# Shaping a nanobody against ZapA

The target was ZapA, a bacterial cell division protein, here from Aurantimonadaceae.

Target sequence: MPQVVVTIDSKTYRMACGEGEETRLTALAAEVDRRIVELKESFGQIGDLRLAVMAAIMTTDELGELRRRVDELEAGAGTDARRSSEMEAARGRDAARFSQSLEEAAEALDRVSRRLVEG

The site was largely helical, with a hydrophobic patch formed by F43, M54, I57 and M58. Beside it lay the acidic D61, E62 and E65, followed by L66, R68 and R69, while R35, E38 and S42 lined another side.

The binder was a nanobody, numbered sequentially rather than by an antibody scheme. Its starting design served as the first lead.

Starting sequence: QVQLQESGGGLVQAGGSLRLSCAVSGISVDTAGLYWYRQAPGKQRELVAIILIAGLRFYADSAKGRFTISRDNTKNTVYLQMDNLKPEDTAVYYCNAKRFLTNYWGQGTQVTVSS

The predicted pose of the binder on its target:
Amino acid sequence: MPQVVVTIDSKTYRMACGEGEETRLTALAAEVDRRIVELKESFGQIGDLRLAVMAAIMTTDELGELRRRVDELEAGAGTDARRSSEMEAARGRDAARFSQSLEEAAEALDRVSRRLVEG
Amino acid sequence: QVQLQESGGGLVQAGGSLRLSCAVSGISVDTAGLYWYRQAPGKQRELVAIILIAGLRFYADSAKGRFTISRDNTKNTVYLQMDNLKPEDTAVYYCNAKRFLTNYWGQGTQVTVSS
């Protein structure tokens, strides 16, 4: 099983991944890293685990608002039946991409937390 | 267009209080994470307070117990109440909204705390 090495808050983690998923996991880790580094610059005394939990809560908050917005768009598209199938599919693809990216980031962060606790 | 305009800064004696306001247009304040940052001369900009879309609040250690972030959805405004001010709170304070990977910034308001 392939492994990828990712860097979060200047620490490295070796993670197992599916074949061909190395680039995707690295990109997810980079997004998590950006958020944690920004928070650490202002809240660094709260410890690494609390920083990770804070970042996860913030990501989940944004996911909730994104779900609400997707629900509004899908309801509006249903009410406005004159819209083409292509526009409906495009909205669904955009929403799915956003939701998948956020879900993948949350899963990556959870794995990081488990490795830190289990280490 | 999304615009953020800070106000309420000024000169205040140590131990005093100020309330900063950030008027927001173009988006609703309850659809974005809202942030206060500050930047003192010669220092990096630092995060001071956050209010999440769901209303949960976070504060930097330097602000805990003295500063309170809040928002008023009717006025589409976010506030930073600053109490027991210290000279080290002297900085330009910036309002920021984060929505769907986009950052919106105000121009900043100067807060000066004299000893």

All structures and binding outcomes here were computed by a prediction model, not measured.

## 1. L52V/F58G

In the binder's CDR2, L52 rested against target M58 and D61, and F58 against target F43 and M54. The predicted outcome of L52V/F58G for target engagement was a large loss. No reliable pose emerged. Both edits removed hydrophobic bulk, probably leaving the patch poorly covered.

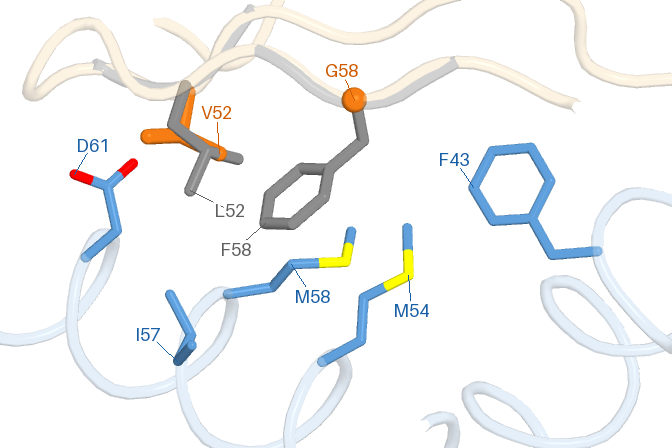
L52V/F58G overlaid on the earlier pose near target F43, M54, M58 and D61, with old side chains gray, new ones orange and target residues blue. These views use one predicted model apiece and draw its polar contacts as dashes; the text goes by what most predictions agree on, which may be fewer bonds.

## 2. F58Y/Y59I

Binder F58 lay on target F43 and M54, while neighboring Y59 only grazed F43. In the prediction, the F58Y/Y59I variant performed better than the current lead, and replaced it.

Y58 and I59 kept the same partners. Elsewhere, binder D61 gained a backbone-to-backbone hydrogen bond with target S42 and packing against F43, and binder R99 formed a salt bridge with target E65. The pair may have subtly reseated the nanobody, though neither edit could be credited alone.

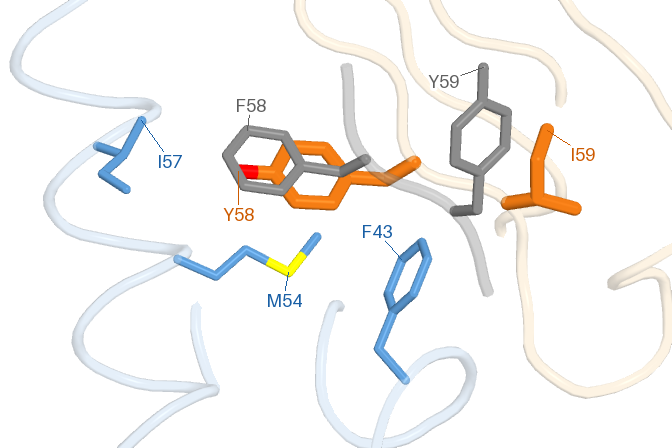
F58Y/Y59I beside target F43, M54 and I57.

## 3. L52G/A54P

Binder L52 contacted target M58 and D61, and the backbone of binder A54 hydrogen-bonded to that same aspartate. L52G/A54P was a large loss for predicted binding, and the model could not place the variant confidently. Glycine has no side chain to pack and proline no amide hydrogen to donate, so either could have undone the hold on target D61.

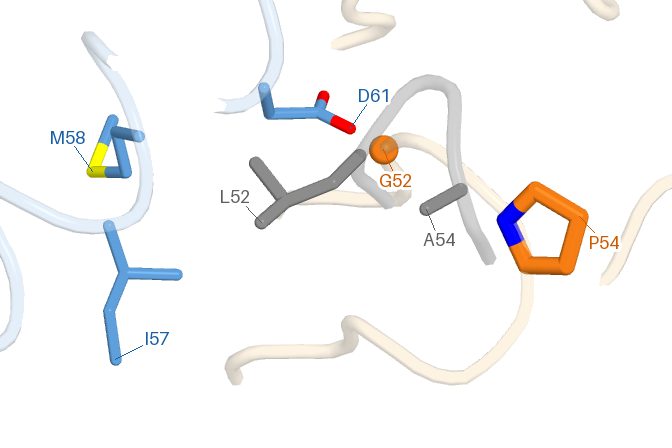
L52G/A54P overlaid on the earlier pose near target I57, M58 and D61.

## 4. L52F/L56V

These CDR2 edits replaced L52, on target M58 and D61, and L56, which brushed target I57. The variant was predicted to bind far less strongly than the current lead. Its pose was uncertain. A rigid ring may not have fitted the leucine's space, although L56V could also have contributed.

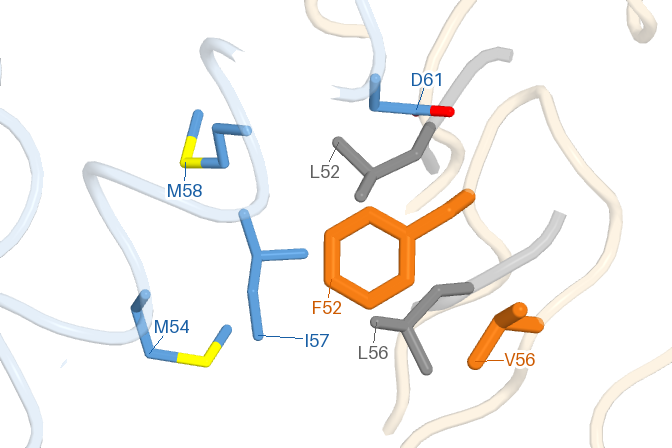
L52F/L56V near target M54, I57, M58 and D61.

## 5. K98R

Binder K98, in CDR3, had no consistent target contact. The computed outcome of K98R for engagement was essentially no change, so lysine stayed. The arginine lay near the like charges of target R34 and R35, apparently at little cost and with no compensating partner.

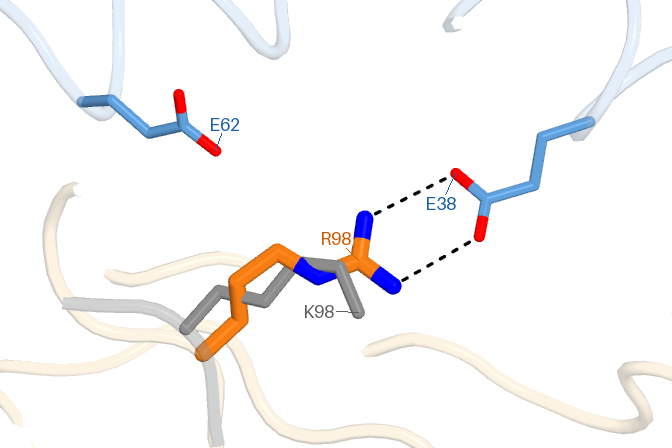
K98R with target E38 and E62.

## 6. L56F/F100W

Binder L56 lightly touched target I57, while F100 in CDR3 lay across target E65, L66 and R69. In the model, L56F/F100W performed far worse than the current lead. With no dependable pose, crowding by one or both larger side chains was only a plausible explanation.

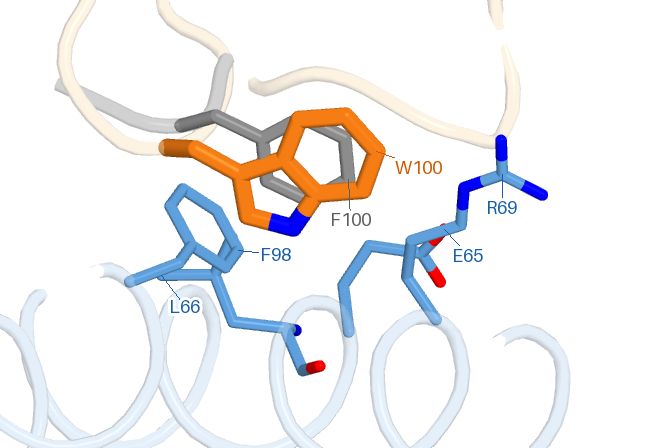
F100W overlaid on the earlier pose near target E65, L66 and R69.

## 7. I53N/Y58S

Binder I53 packed against target D61 and E65 and hydrogen-bonded to that D61 through its backbone. Binder Y58 covered target F43 and M54. I53N/Y58S was predicted to be a severe loss for binding, and no clear binding mode remained. The smaller polar side chains probably gave up packing at both ends of CDR2.

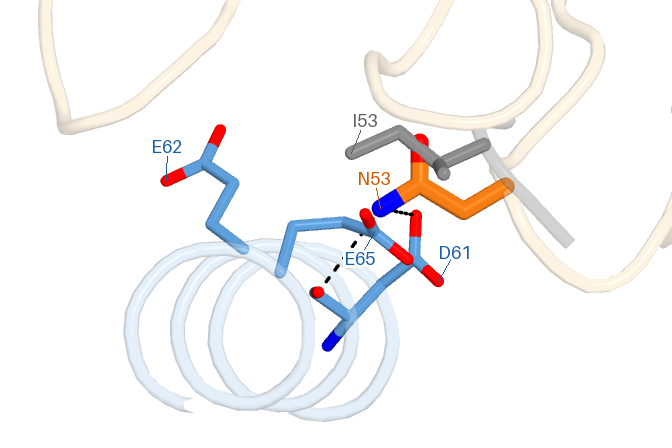
I53N near target D61, E62 and E65.

## 8. Y35N/F100K

Y35, in the binder's CDR1, rested on target M58, and binder F100 on target E65, L66 and R69. The variant was expected to bind much less strongly than the current lead. It lacked a trustworthy pose. Asparagine may have been too short to cover M58, and lysine may have been repelled by R69.

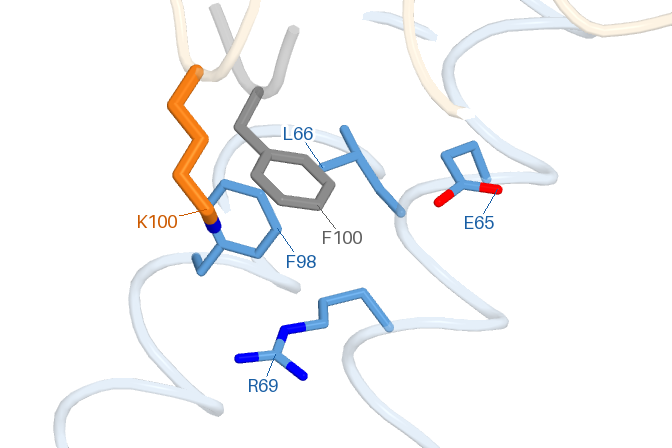
F100K overlaid on the earlier pose near target E65, L66 and R69.

## 9. I50F/L56K

In CDR2, I50 packed against both target F43 and M58, while L56 skimmed target I57. The predicted outcome of I50F/L56K was a large loss of engagement, with no convincing placement. A ring could have crowded the center of the patch, or a charge could have been unwelcome at its edge.

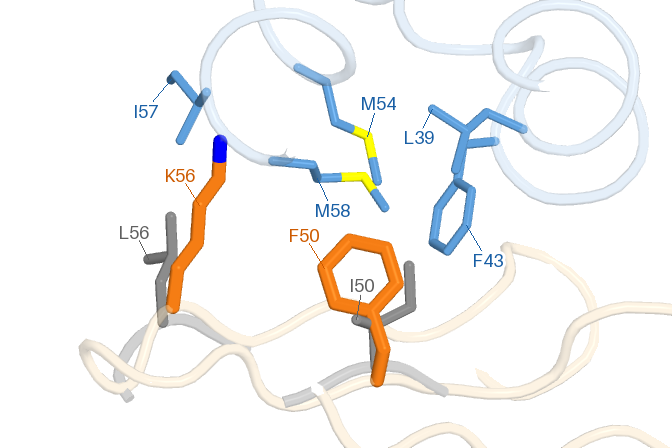
I50F/L56K overlaid on the earlier pose near target F43, I57 and M58.

## 10. I59Y/F100M

Binder I59 made marginal contact with target F43, and F100 met target E65, L66 and R69. The I59Y/F100M variant performed far worse than the current lead in the prediction, and its position was unresolved. Restoring Y59 undid half of the earlier gain's edit pair, and flexible methionine may have packed less firmly than a ring.

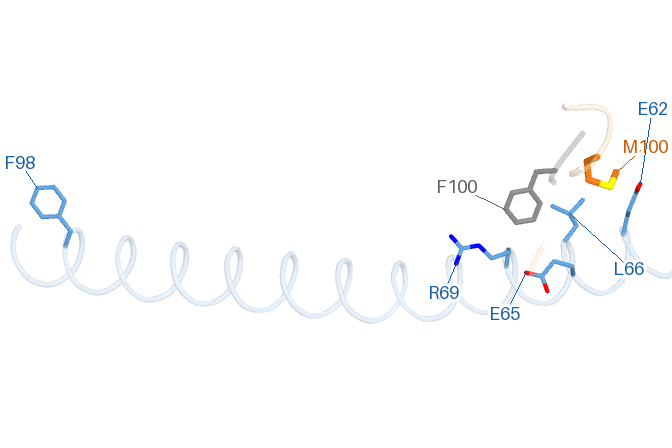
F100M near target E65, L66 and R69.

## 11. L56I

Binder L56 sat at the interface rim, just reaching target I57. L56I was a gain for predicted binding, and the variant became the current lead.

I56 touched I57 just as lightly, so the contacts did not explain the gain. Isoleucine branches closer to the backbone and might have steadied CDR2 while keeping leucine's size.

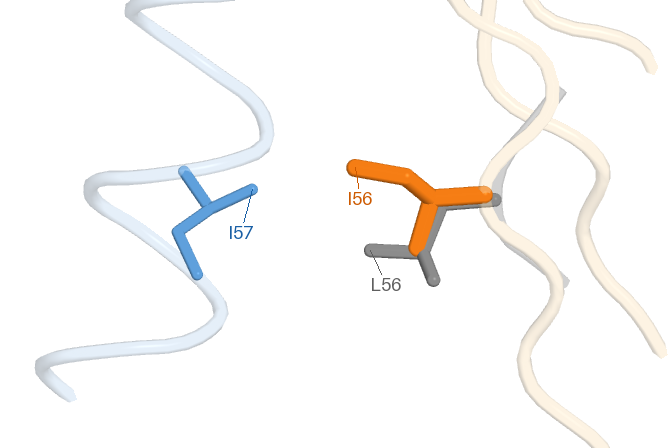
L56I beside target I57.

## 12. K98R/F100L

Binder K98 had no regular partner, whereas F100 spanned target E65, L66 and R69. The variant was modelled as binding less strongly than the current lead.

R98 formed a salt bridge with target E38, but L100 packed only against L66. Binder R99 lost its bridge to target E65 and also moved away from R68. Since K98R alone had been neutral on an earlier lead, the cost may have come from how leucine sat in this arginine-containing loop.

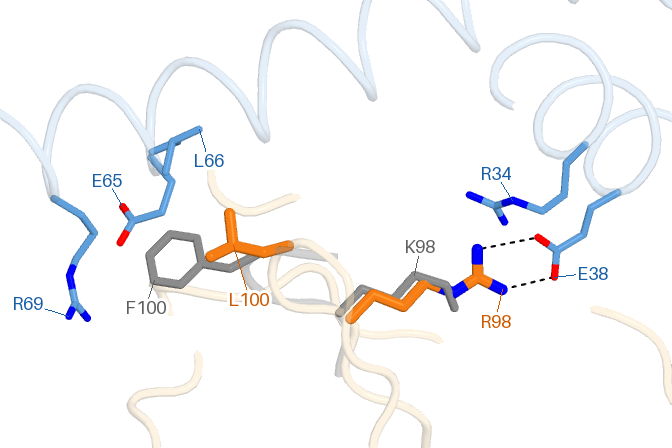
K98R/F100L near target E38, E65, L66 and R69.

## 13. Y58F/I59Y

These edits restored the starting residues where binder Y58 covered target F43 and M54 and I59 grazed F43. The computed outcome for engagement was a loss.

Both positions kept their partners, but binder D61 lost its packing on target F43 and its hydrogen bonds to the S42 and Q45 backbones. This mirrored variant 2, supporting the inference that Y58 and I59 together helped seat the nearby framework.

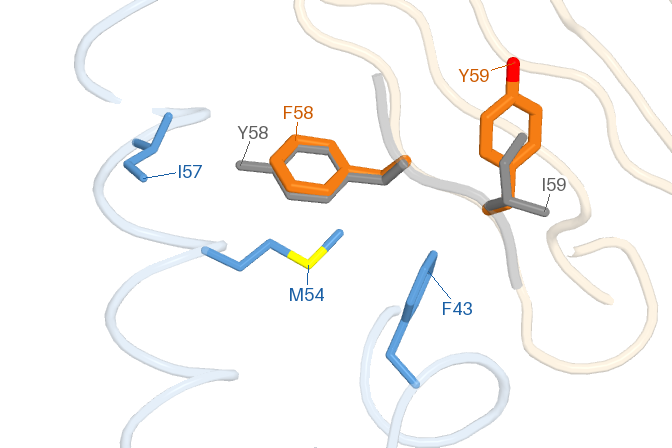
Y58F/I59Y beside target F43, M54 and I57.

## 14. L52Y

This edit changed only binder L52, which lay against target M58 and D61. The L52Y variant was predicted to perform far worse than the current lead, and it had no credible pose. Here the loss belonged to position 52 alone. Together with the valine, glycine and phenylalanine variants, it suggested a space closely matched to leucine.

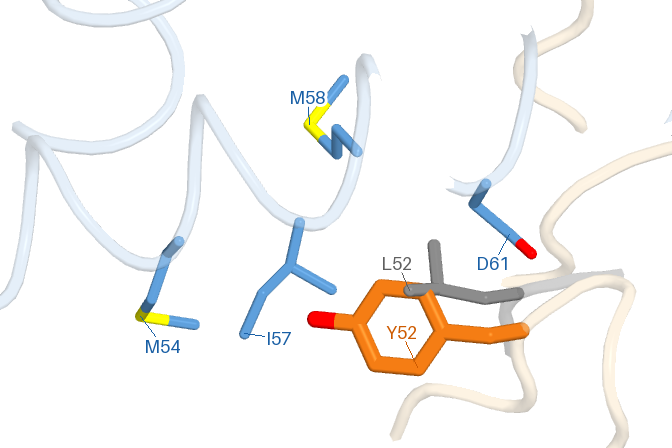
L52Y near target M54, I57, M58 and D61.

## 15. I59L/F100Y

Binder I59 brushed target F43, and F100 contacted target E65, L66 and R69. I59L/F100Y was roughly binding-neutral in the model and was not carried forward.

L59 still only brushed F43. Y100 packed against L66 and R69 and hydrogen-bonded to E65, while binder R99 lost both its bridge to E65 and its proximity to R69. Binder K98 approached the like-charged target R35. These exchanges may have cancelled out.

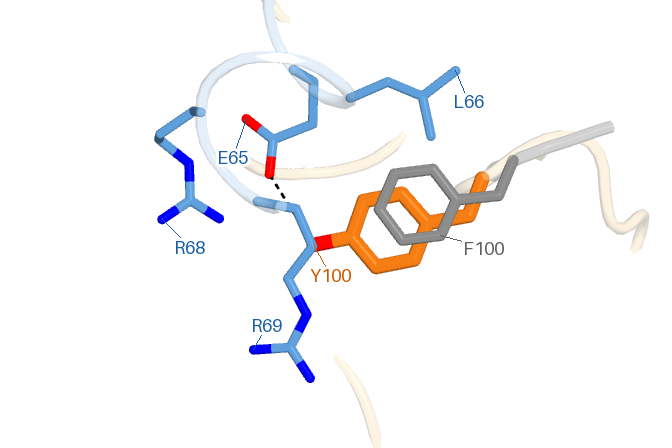
F100Y with target E65, L66, R68 and R69.

## 16. I59G

This edit removed the side chain of binder I59, a marginal neighbor of target F43. The variant was expected to bind less strongly than the current lead. G59 retained the faint contact, so the interface offered no clear explanation. Glycine may have loosened the strand carrying binder Y58 and D61.

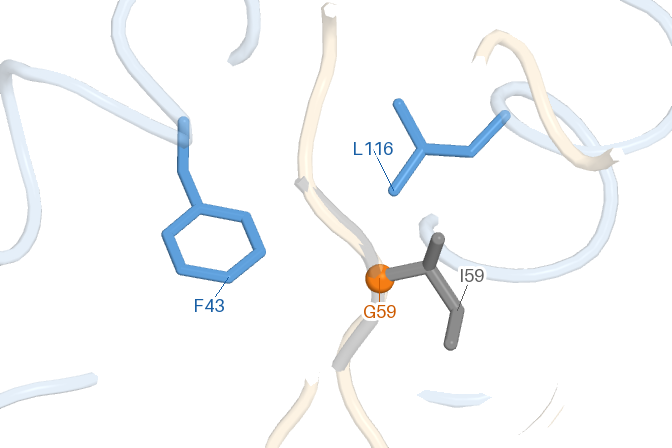
I59G near target F43 and L116, with the earlier binder overlaid on the new pose.

## 17. Y58V/L101I

Binder Y58 lay on target F43 and M54, and L101 in CDR3 scarcely reached target E31. The predicted outcome of Y58V/L101I was a large loss of engagement, without a settled pose. Losing the ring was the likelier cause, as with glycine and serine at position 58, though each of those variants also carried a second edit.

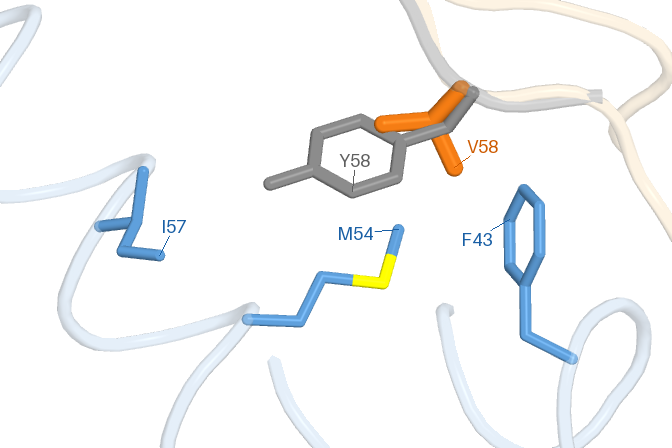
Y58V overlaid on the earlier pose near target F43, M54 and I57.

## 18. R99H/F100L

Binder R99 formed a salt bridge with target E65 but lay close to the positive R68 and R69. Binder F100 packed against E65, L66 and R69. In the prediction, R99H/F100L performed better than the current lead, and both edits were kept.

H99 made no persistent contact, and L100 packed against L66 and R69. Binder K98 gained packing and a salt bridge with target E62, despite nearing R35, while binder Y37 lost its packing on target E38. Mostly uncharged histidine may have relieved repulsion and let CDR3 resettle. F100L had accompanied a loss in variant 12, so its value probably depended on its neighbors.

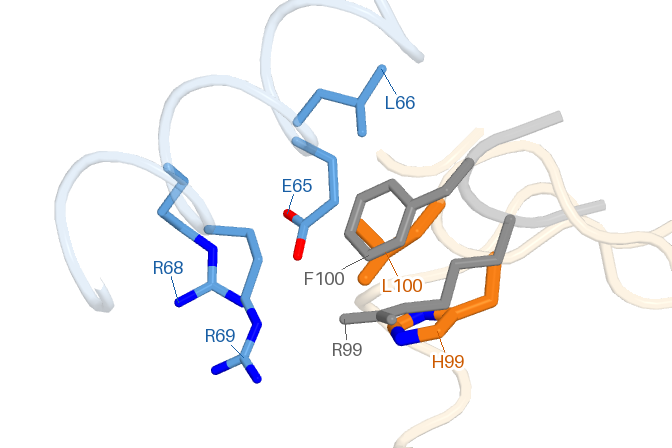
R99H/F100L near target E65, L66, R68 and R69.

## What the target favored

The best design combined L56I/F58Y/Y59I/R99H/F100L. Its predicted binding was far better than that of the start, although the modelled interface was only moderately confident.

Final sequence: QVQLQESGGGLVQAGGSLRLSCAVSGISVDTAGLYWYRQAPGKQRELVAIILIAGIRYIADSAKGRFTISRDNTKNTVYLQMDNLKPEDTAVYYCNAKHLLTNYWGQGTQVTVSS

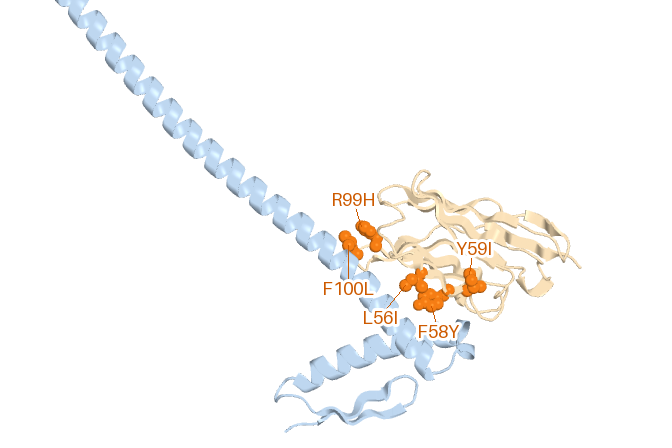
The final complex, with the target pale blue, the binder pale orange and side chains changed from the start as orange spheres.

The predictions favored close hydrophobic coverage of target F43, M54 and M58, supplied by binder Y35, L47, I50, L52 and Y58. Position 52 appeared to need leucine, and position 58 an aromatic ring, with Y58 paired with I59 doing best. Isoleucine also suited the rim at position 56.

Hydrogen bonds framed this core in the model. The backbones of binder I53 and A54 held target D61, binder L47 and D61 engaged target S42, and binder Y37 reached target E38. In CDR3, the favored arrangement paired K98 with target E62, placed histidine at 99, and set L100 against target L66 and R69, with L101 also on L66.

The predictions argued against rings at binder position 52 and glycine at 59. More tentatively, because the edits came in pairs, they disfavored small replacements in the core, extra bulk at 50, proline at 54, and positive charge facing target R68 and R69.